The target is a twin-arginine translocation pathway signal protein from Myxococcota.

Target sequence: MGGFGGSPSTGGAGGGGDPFATCHQRGPTEGCYITEDNILGPYYKPGAPFDGNIADDLPGDLMLIQGVVYGCDCETPLAGAIVDVWQADSEGAYDNAGFTLRGKIETDENGRYSFVTIKPGWYLNGATYRPAHIHYKVSHADGLALTTQLYFEGDPYIDGDPYVKESLIIPLANGNVGRQAGLVGTFDIVLG

Starting nanobody, numbered sequentially along its chain: QVKLEESGGGLVQAGGSLRLSCAASGSNLFDFSIGWFRQAPGKEREFVADISWISFLIYYADSVKGRFTIYRDNYKNTVYLQMNSLKPEDTAVYYCNALHQLKNQEYWGQGTQVTVSS

This is the structural model for those sequences.
Amino acid sequence: MGGFGGSPSTGGAGGGGDPFATCHQRGPTEGCYITEDNILGPYYKPGAPFDGNIADDLPGDLMLIQGVVYGCDCETPLAGAIVDVWQADSEGAYDNAGFTLRGKIETDENGRYSFVTIKPGWYLNGATYRPAHIHYKVSHADGLALTTQLYFEGDPYIDGDPYVKESLIIPLANGNVGRQAGLVGTFDIVLG
Amino acid sequence: QVKLEESGGGLVQAGGSLRLSCAASGSNLFDFSIGWFRQAPGKEREFVADISWISFLIYYADSVKGRFTIYRDNYKNTVYLQMNSLKPEDTAVYYCNALHQLKNQEYWGQGTQVTVSS
């Protein structure tokens, strides 16, 4: 098992304590760890709307990403964390003029977030393609923040990419996005 | 395991309104979409509306668009179906349904009768 960063919180872990009373190290380390950071890249835009459905009617493979944001103890869910995401469309293009495929999600009382999107396409970075990825900026009022990227198992461009980190790769499963068939992935986040 | 309890059905005159409630309980409710189906006598059960627990994904059957509104109350773990401009053809038993995003898990409520008289 690679790392515990972002493990599912089943069975009501010891929530309610100080999320920063005992902090783990940034990963990857043995056991649970603070989620690894990754580069911001050139396409971030501040001011995306709060919108958990950024797929709209765009072409591409419908995808649901969900998870829990934890404090650095890896146990305490963080309500009110802001998950700010952006990505390319299915052709590998970013909307730099507007906010297509950009959105913010606030975590609920159990630290949970989700959003519906399409699987991003590949785009050239110099002579090689970047694997499909979703950019994340995650913050919480207590001053913790993370900039990272999410990647997906099986992408042919993972092995050649200088930015991919193993702990940031998640599986996608066939599932239900509402009542439609689509891809479902889980990405838990530990802020530290 | 998810349990669903419907309420709010009844008899209403054509053109009237009713609000159905589906109270959900169980672990991992955010893993489910919650929706409404209906079944009229002698007909197959048909989809009415659906809302994902955390996401903003909402779907309606064409026959109810503009008349029915689905929404949720996160504090009460309850999904509502506001039914306006009711017609006699809306008469049916309405069932709440929870569908898991990943697992082969689906749960049904017991149903609530809606009768629209002319």

Nothing here is measured in a lab: the structures are predicted, and each effect is judged by how the predicting model scores the interface.

## Position 56

What does F56Y do in the binder's CDR2?

The variant is about level with the starting design, which remains the baseline. Tyrosine lies against target G52, as phenylalanine does, and also reaches target I105, with no evident benefit.

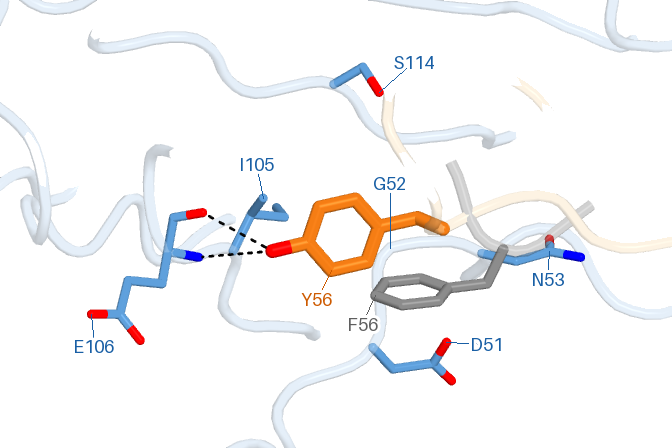
F56Y near target G52, I105 and S114, with the old side chain in gray, the new one in orange and target residues in blue. Only one of the repeated predictions is pictured each time, with dashes for its possible hydrogen bonds; the text goes by what most predictions agree on, which may be fewer bonds.

## Positions 30 and 101

How does F30W+Q101I fare?

It is predicted to bind better and becomes the baseline. In CDR1, the larger ring still rests on target R112. In CDR3, isoleucine gives up glutamine's hydrogen bond to target Q66 but keeps the contact with L64 and the backbone pairing with N176. A nonpolar side chain may suit L64, though either change could supply the gain.

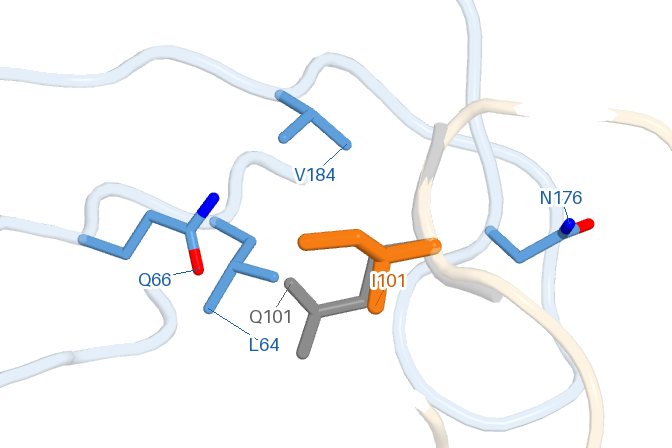
Q101I among target L64, Q66, N176 and V184.

## Position 35

What happens when G35E adds an acid to CDR1?

The variant is inferior by the score. Glycine only grazes target R179, whereas glutamate forms a salt bridge with it. However, R179 loses its salt bridge to binder D50, its packing with F37 and a backbone hydrogen bond with N97. The new charge pair seems to disrupt a more useful arrangement.

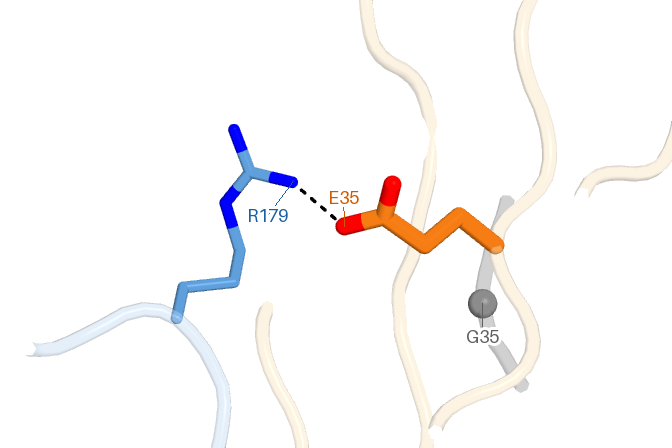
G35E beside target R179.

## Position 30

Does W30Q make a difference?

Predicted binding is about the same, and the baseline keeps W30. Glutamine lies against target R112 as tryptophan does, so this contact appears not to need an aromatic ring.

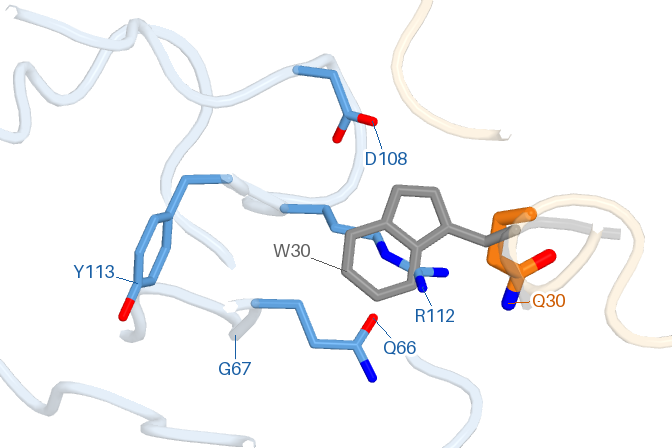
W30Q near target Q66, R112 and Y113.

## Positions 57 and 104

What comes of L57I+N104G?

It is predicted to bind worse. Isoleucine keeps leucine's contact with target V116 and adds N53, while binder position 104 goes from no lasting contact to brushing target N176. These contacts do not explain the decline.

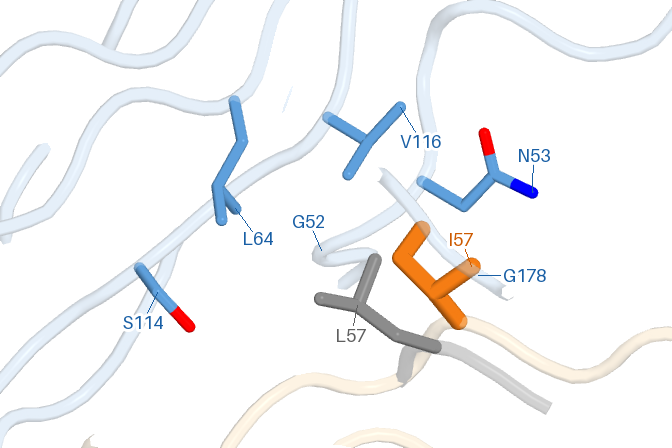
L57I near target N53 and V116.

## Positions 28 and 56

How does N28D+F56Y compare with the baseline?

It is superior by the score, and both changes are carried forward. Binder N28 has no stable partner, but aspartate forms a salt bridge with target R112. Tyrosine stays on target G52 and adds a hydrogen bond to the S114 backbone. Binder W30 also gains target Y113 and S114, and binder S33 bonds to the target G178 backbone. Since F56Y alone is neutral in the starting design, the salt bridge is a plausible cause, but N28D is not tested separately.

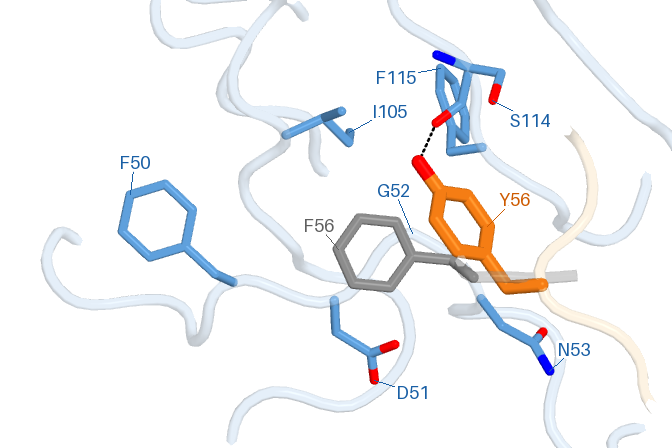
F56Y near target G52, S114 and F115.

## Positions 54 and 104

What is the effect of I54N+N104G?

The variant is predicted to bind far worse. Binder I54 packs against target L64, Q66 and S114. Asparagine keeps S114 and hydrogen-bonds to Q66 but loses L64, as does binder I101. The polar bond probably cannot replace that hydrophobic cover, although the new glycine, which just grazes target N176, may share the cost.

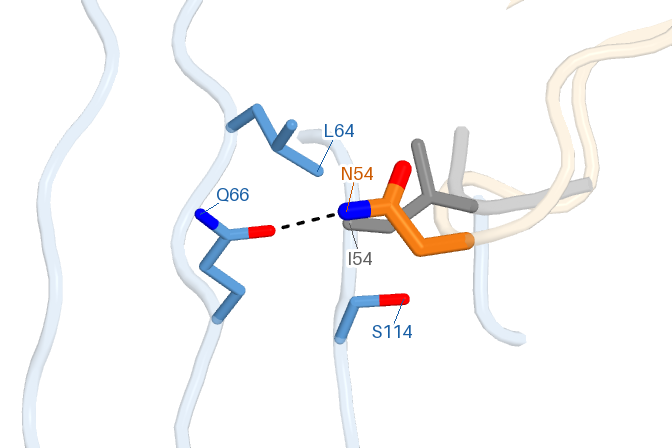
I54N beside target L64, Q66 and S114.

## Positions 56 and 101

What do the threonines of Y56T+I101T do?

They make the variant inferior by the score. Binder T101 preserves the contact with target L64 and the backbone pairing with N176. Binder T56 only brushes target N53, giving up tyrosine's packing on G52 and its bond to S114. The shorter reach at position 56 looks the likelier cause.

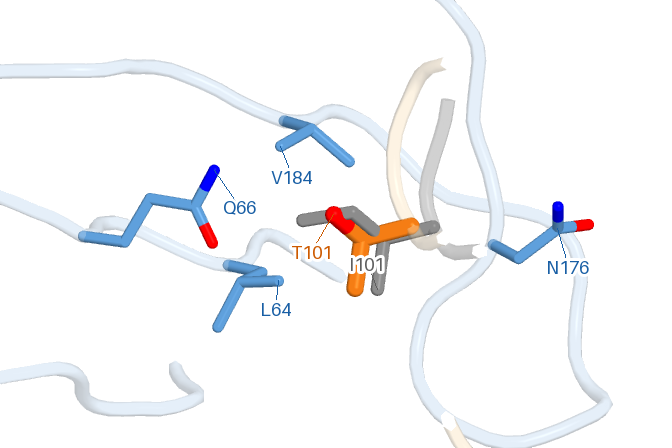
I101T among target L64, Q66, N176 and V184.

## Positions 57 and 101

How does L57V+I101L turn out?

It is far inferior by the score. Position 57 trades target V177 for V116, and L101 adds target V184 to isoleucine's contacts. Elsewhere, binder S33 loses its packing and hydrogen bond with target G178, and binder W30 leaves target S114. These indirect losses may explain how chemically mild changes cost so much.

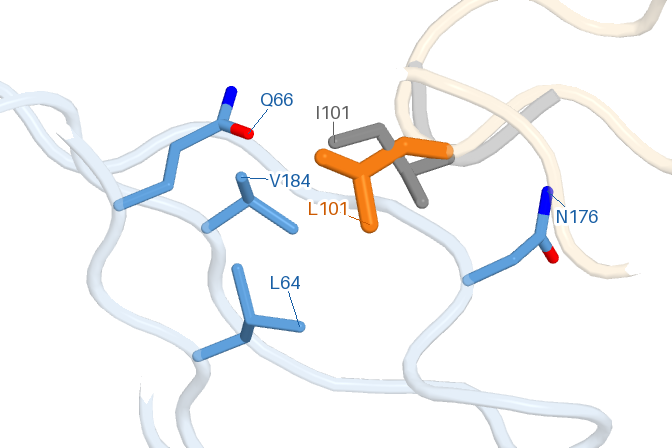
I101L near target L64, N176 and V184.

## Positions 57 and 59

Where does L57N+Y59L leave the design?

It is predicted to bind worse. Asparagine exchanges leucine's packing on target V177 for a hydrogen bond to target N53. Without tyrosine's ring and hydroxyl, position 59 neither packs against nor bonds to target Q180. The new bond apparently does not cover these losses.

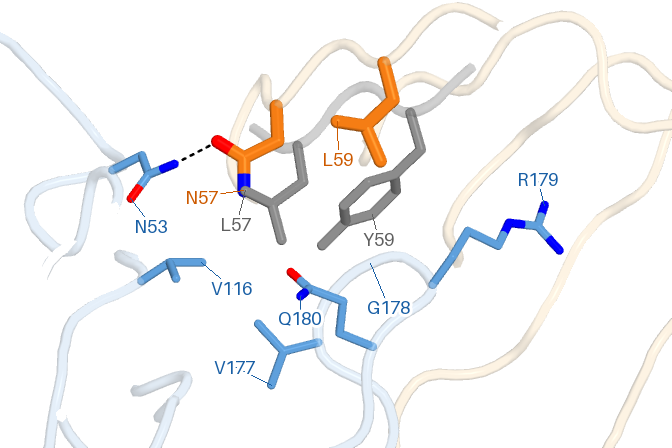
L57N+Y59L near target N53, V177 and Q180.

## Positions 56 and 57

What if Y56M+L57Y moves the tyrosine along by one residue?

The result is inferior by the score. Binder Y57 keeps target V177, spreads over N53, L62, V116 and G178, and hydrogen-bonds to Q180. Yet M56 lets go of target G52 and S114, and binder I54 comes off target L64 and Q66. Where the contacts fall seems to matter more than their extent.

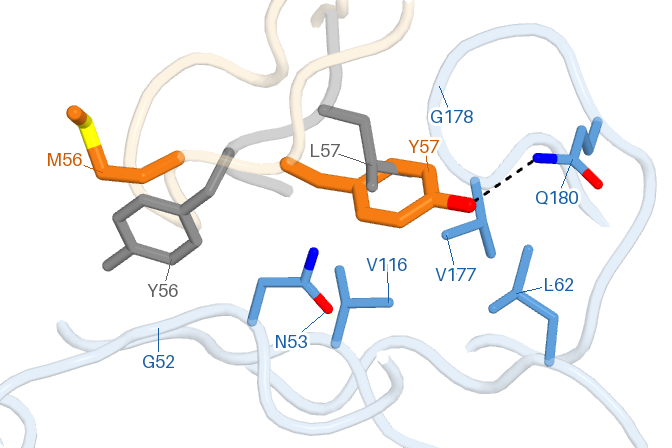
Y56M+L57Y among target G52, N53, V116, V177 and Q180.

## Positions 55 and 99

What follows from S55T+L99W?

The variant is predicted to bind much worse. Threonine turns serine's glancing contacts with target L64, V116 and V177 into packing. Tryptophan keeps target N176 but loses leucine's contact with R179, and binder S33 loses its bonds to target G178 and R179. The bulky ring may unsettle this target loop, though its effect is not isolated.

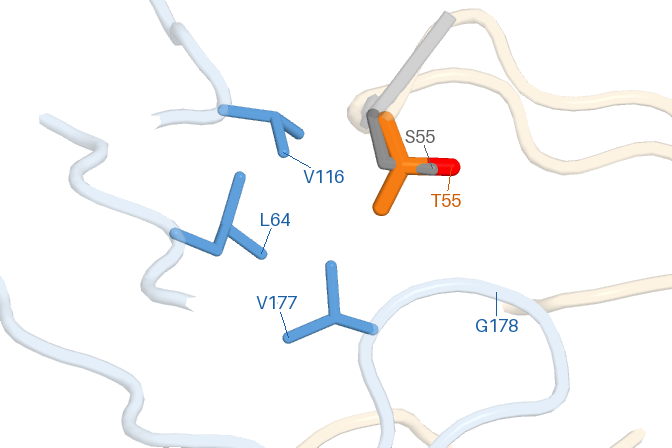
S55T beside target L64, V116, V177 and G178.

## Positions 33 and 98

How do the acids of S33E+A98E affect the prediction?

The variant roughly ties by the score, so neither is kept. Like serine, E33 bonds to the target G178 backbone, and it packs against R179 in place of a backbone hydrogen bond. Position 98, previously out of contact, only skims R179. Elsewhere, gains for binder Y56 and L57 may offset losses for I54 and I101.

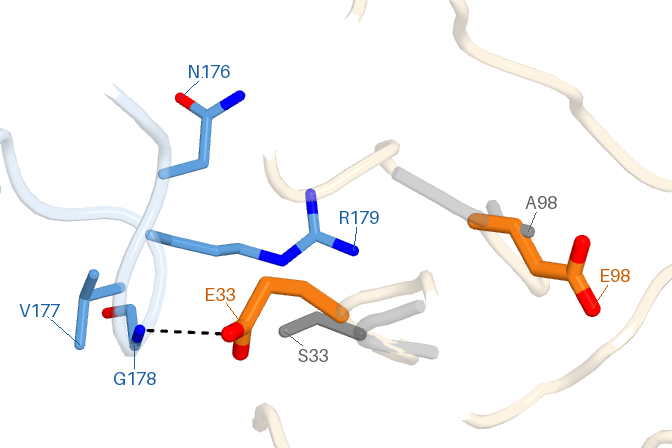
S33E+A98E near target G178 and R179.

## Positions 33 and 35

What about the aromatic pair S33W+G35Y?

It is predicted to bind worse. Binder W33 covers target L64 and N176 through G178, bonding to the N176 backbone where serine bonds to G178. Binder Y35 rests on target R179, which glycine hardly reaches. But the nanobody shifts on the target and its D50 loses the salt bridge to R179, suggesting too little room for both rings.

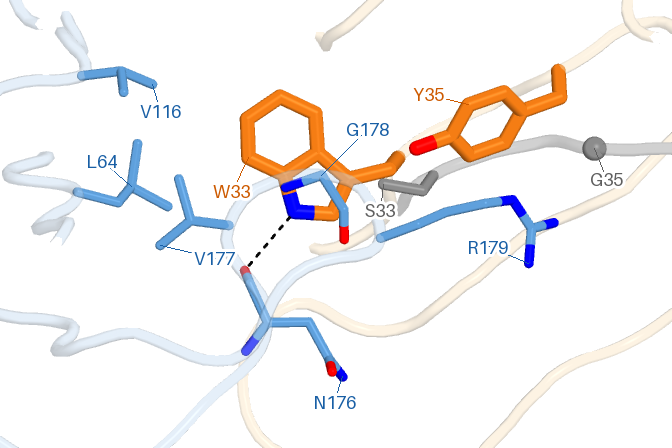
S33W+G35Y near target L64 and N176 through R179.

## Positions 35 and 54

How does G35T+I54T perform?

It is inferior to the baseline by the score. Binder T35 gains a hydrogen bond to target R179 and binder E106 a salt bridge, while S33 and N97 lose their backbone bonds to that arginine. Binder T54 abandons target L64 and Q66 and scarcely meets S114. Either the rearrangement or the lost packing could be responsible.

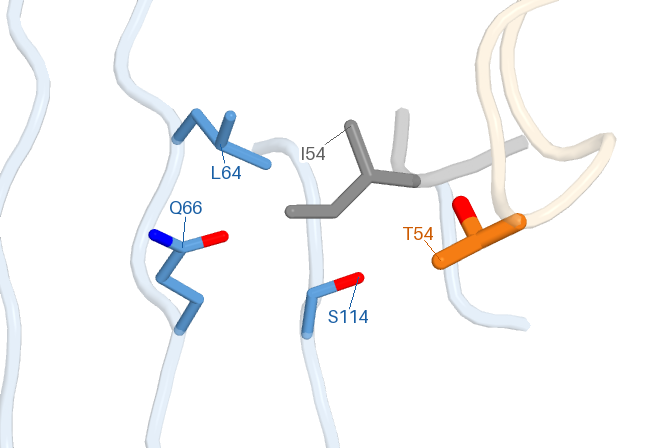
I54T beside target L64, Q66 and S114.

## Position 34

What does I34V do in CDR1?

The variant is predicted to bind better and becomes the baseline. Both isoleucine and valine make only marginal contact with target R179. Binder I101 gains target V184, while binder F37, L57 and Y59 lose packing on target R179, V177 and Q180, respectively. The contacts give no clear reason for the improvement.

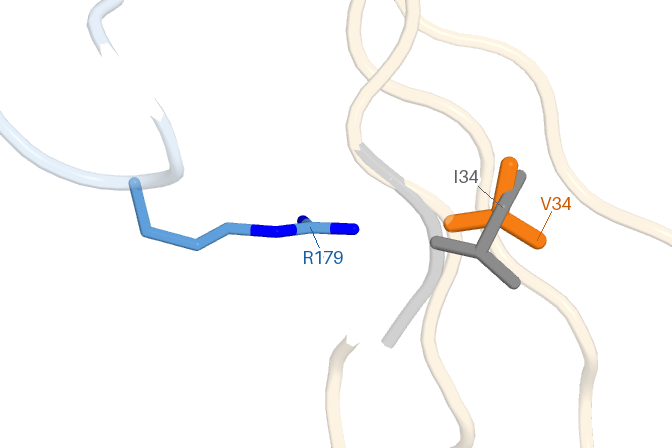
I34V near target R179.

## Positions 55 and 57

What is the outcome of S55N+L57I?

It is inferior by the score. In this baseline, binder S55 sits against target V177 and bonds to the G178 backbone, whereas asparagine makes only faint contacts. Position 57 goes from loose contacts to packing on target V116, but binder Y56 loses its hydrogen bonds to target S114. Serine's small size may help seat CDR2.

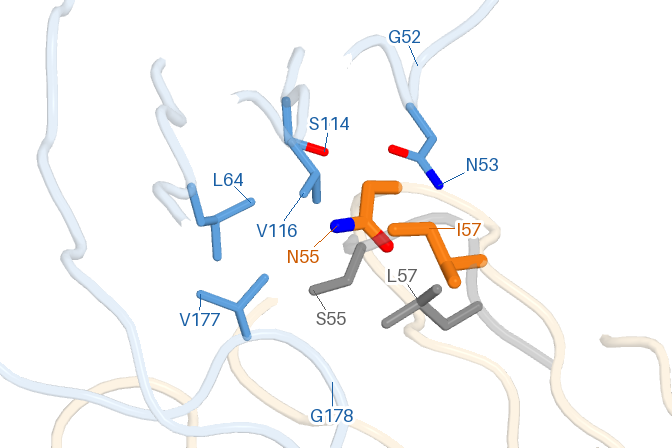
S55N+L57I among target S114, V116, V177 and G178.

## Positions 53 and 58

How does the design respond to W53G+I58R?

It is predicted to bind far worse. Binder W53 only grazes target M1, and neither the glycine nor either residue at position 58 holds a target contact. Even so, binder S55 moves from target V177 and G178 to S114, and binder Y56 loses its bond to the S114 backbone. One or both replaced residues may support the shape of CDR2.

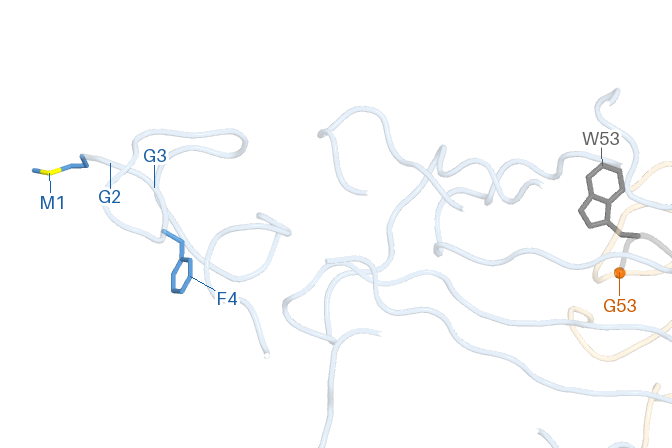
W53G near target M1 through F4.

## The resulting design

The best design is the start plus N28D+W30 from F30W, together with I34V, F56Y and Q101I. It is far superior to the start by the score, and its interface is predicted with confidence.

Final sequence: QVKLEESGGGLVQAGGSLRLSCAASGSDLWDFSVGWFRQAPGKEREFVADISWISYLIYYADSVKGRFTIYRDNYKNTVYLQMNSLKPEDTAVYYCNALHILKNQEYWGQGTQVTVSS

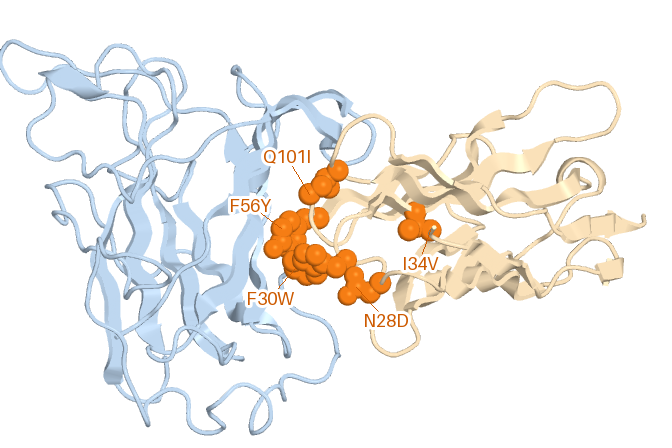
The final complex, with the target in pale blue, the binder in pale orange and the side chains that differ from the start as orange spheres.

What does this target want from a binder?

The predictions favor holding target R179 with an acid at binder position 50, hydrogen bonds from S33 and N97, and packing from L99. Next to these they favor valine at 34 and glycine at 35. Every variant that enlarges position 35 gains contact with the arginine yet is predicted to bind worse.

Over target L64, they favor isoleucines at binder positions 54 and 101, with backbone hydrogen bonds linking 100 and 101 to target N176. In CDR2, a small serine at 55 fits target V177 and G178, and tyrosine at 56 spans target G52 and S114. Beside target R112, the favored design has an acid at 28, while position 30 accepts tryptophan or glutamine.

The predictions argue against crowding target R179, shortening binder I54 to a polar residue, removing the ring at 56, or replacing L57, W53 or I58, although most of this evidence comes from paired changes. They repeatedly favor preserving the existing network over adding a contact that displaces it.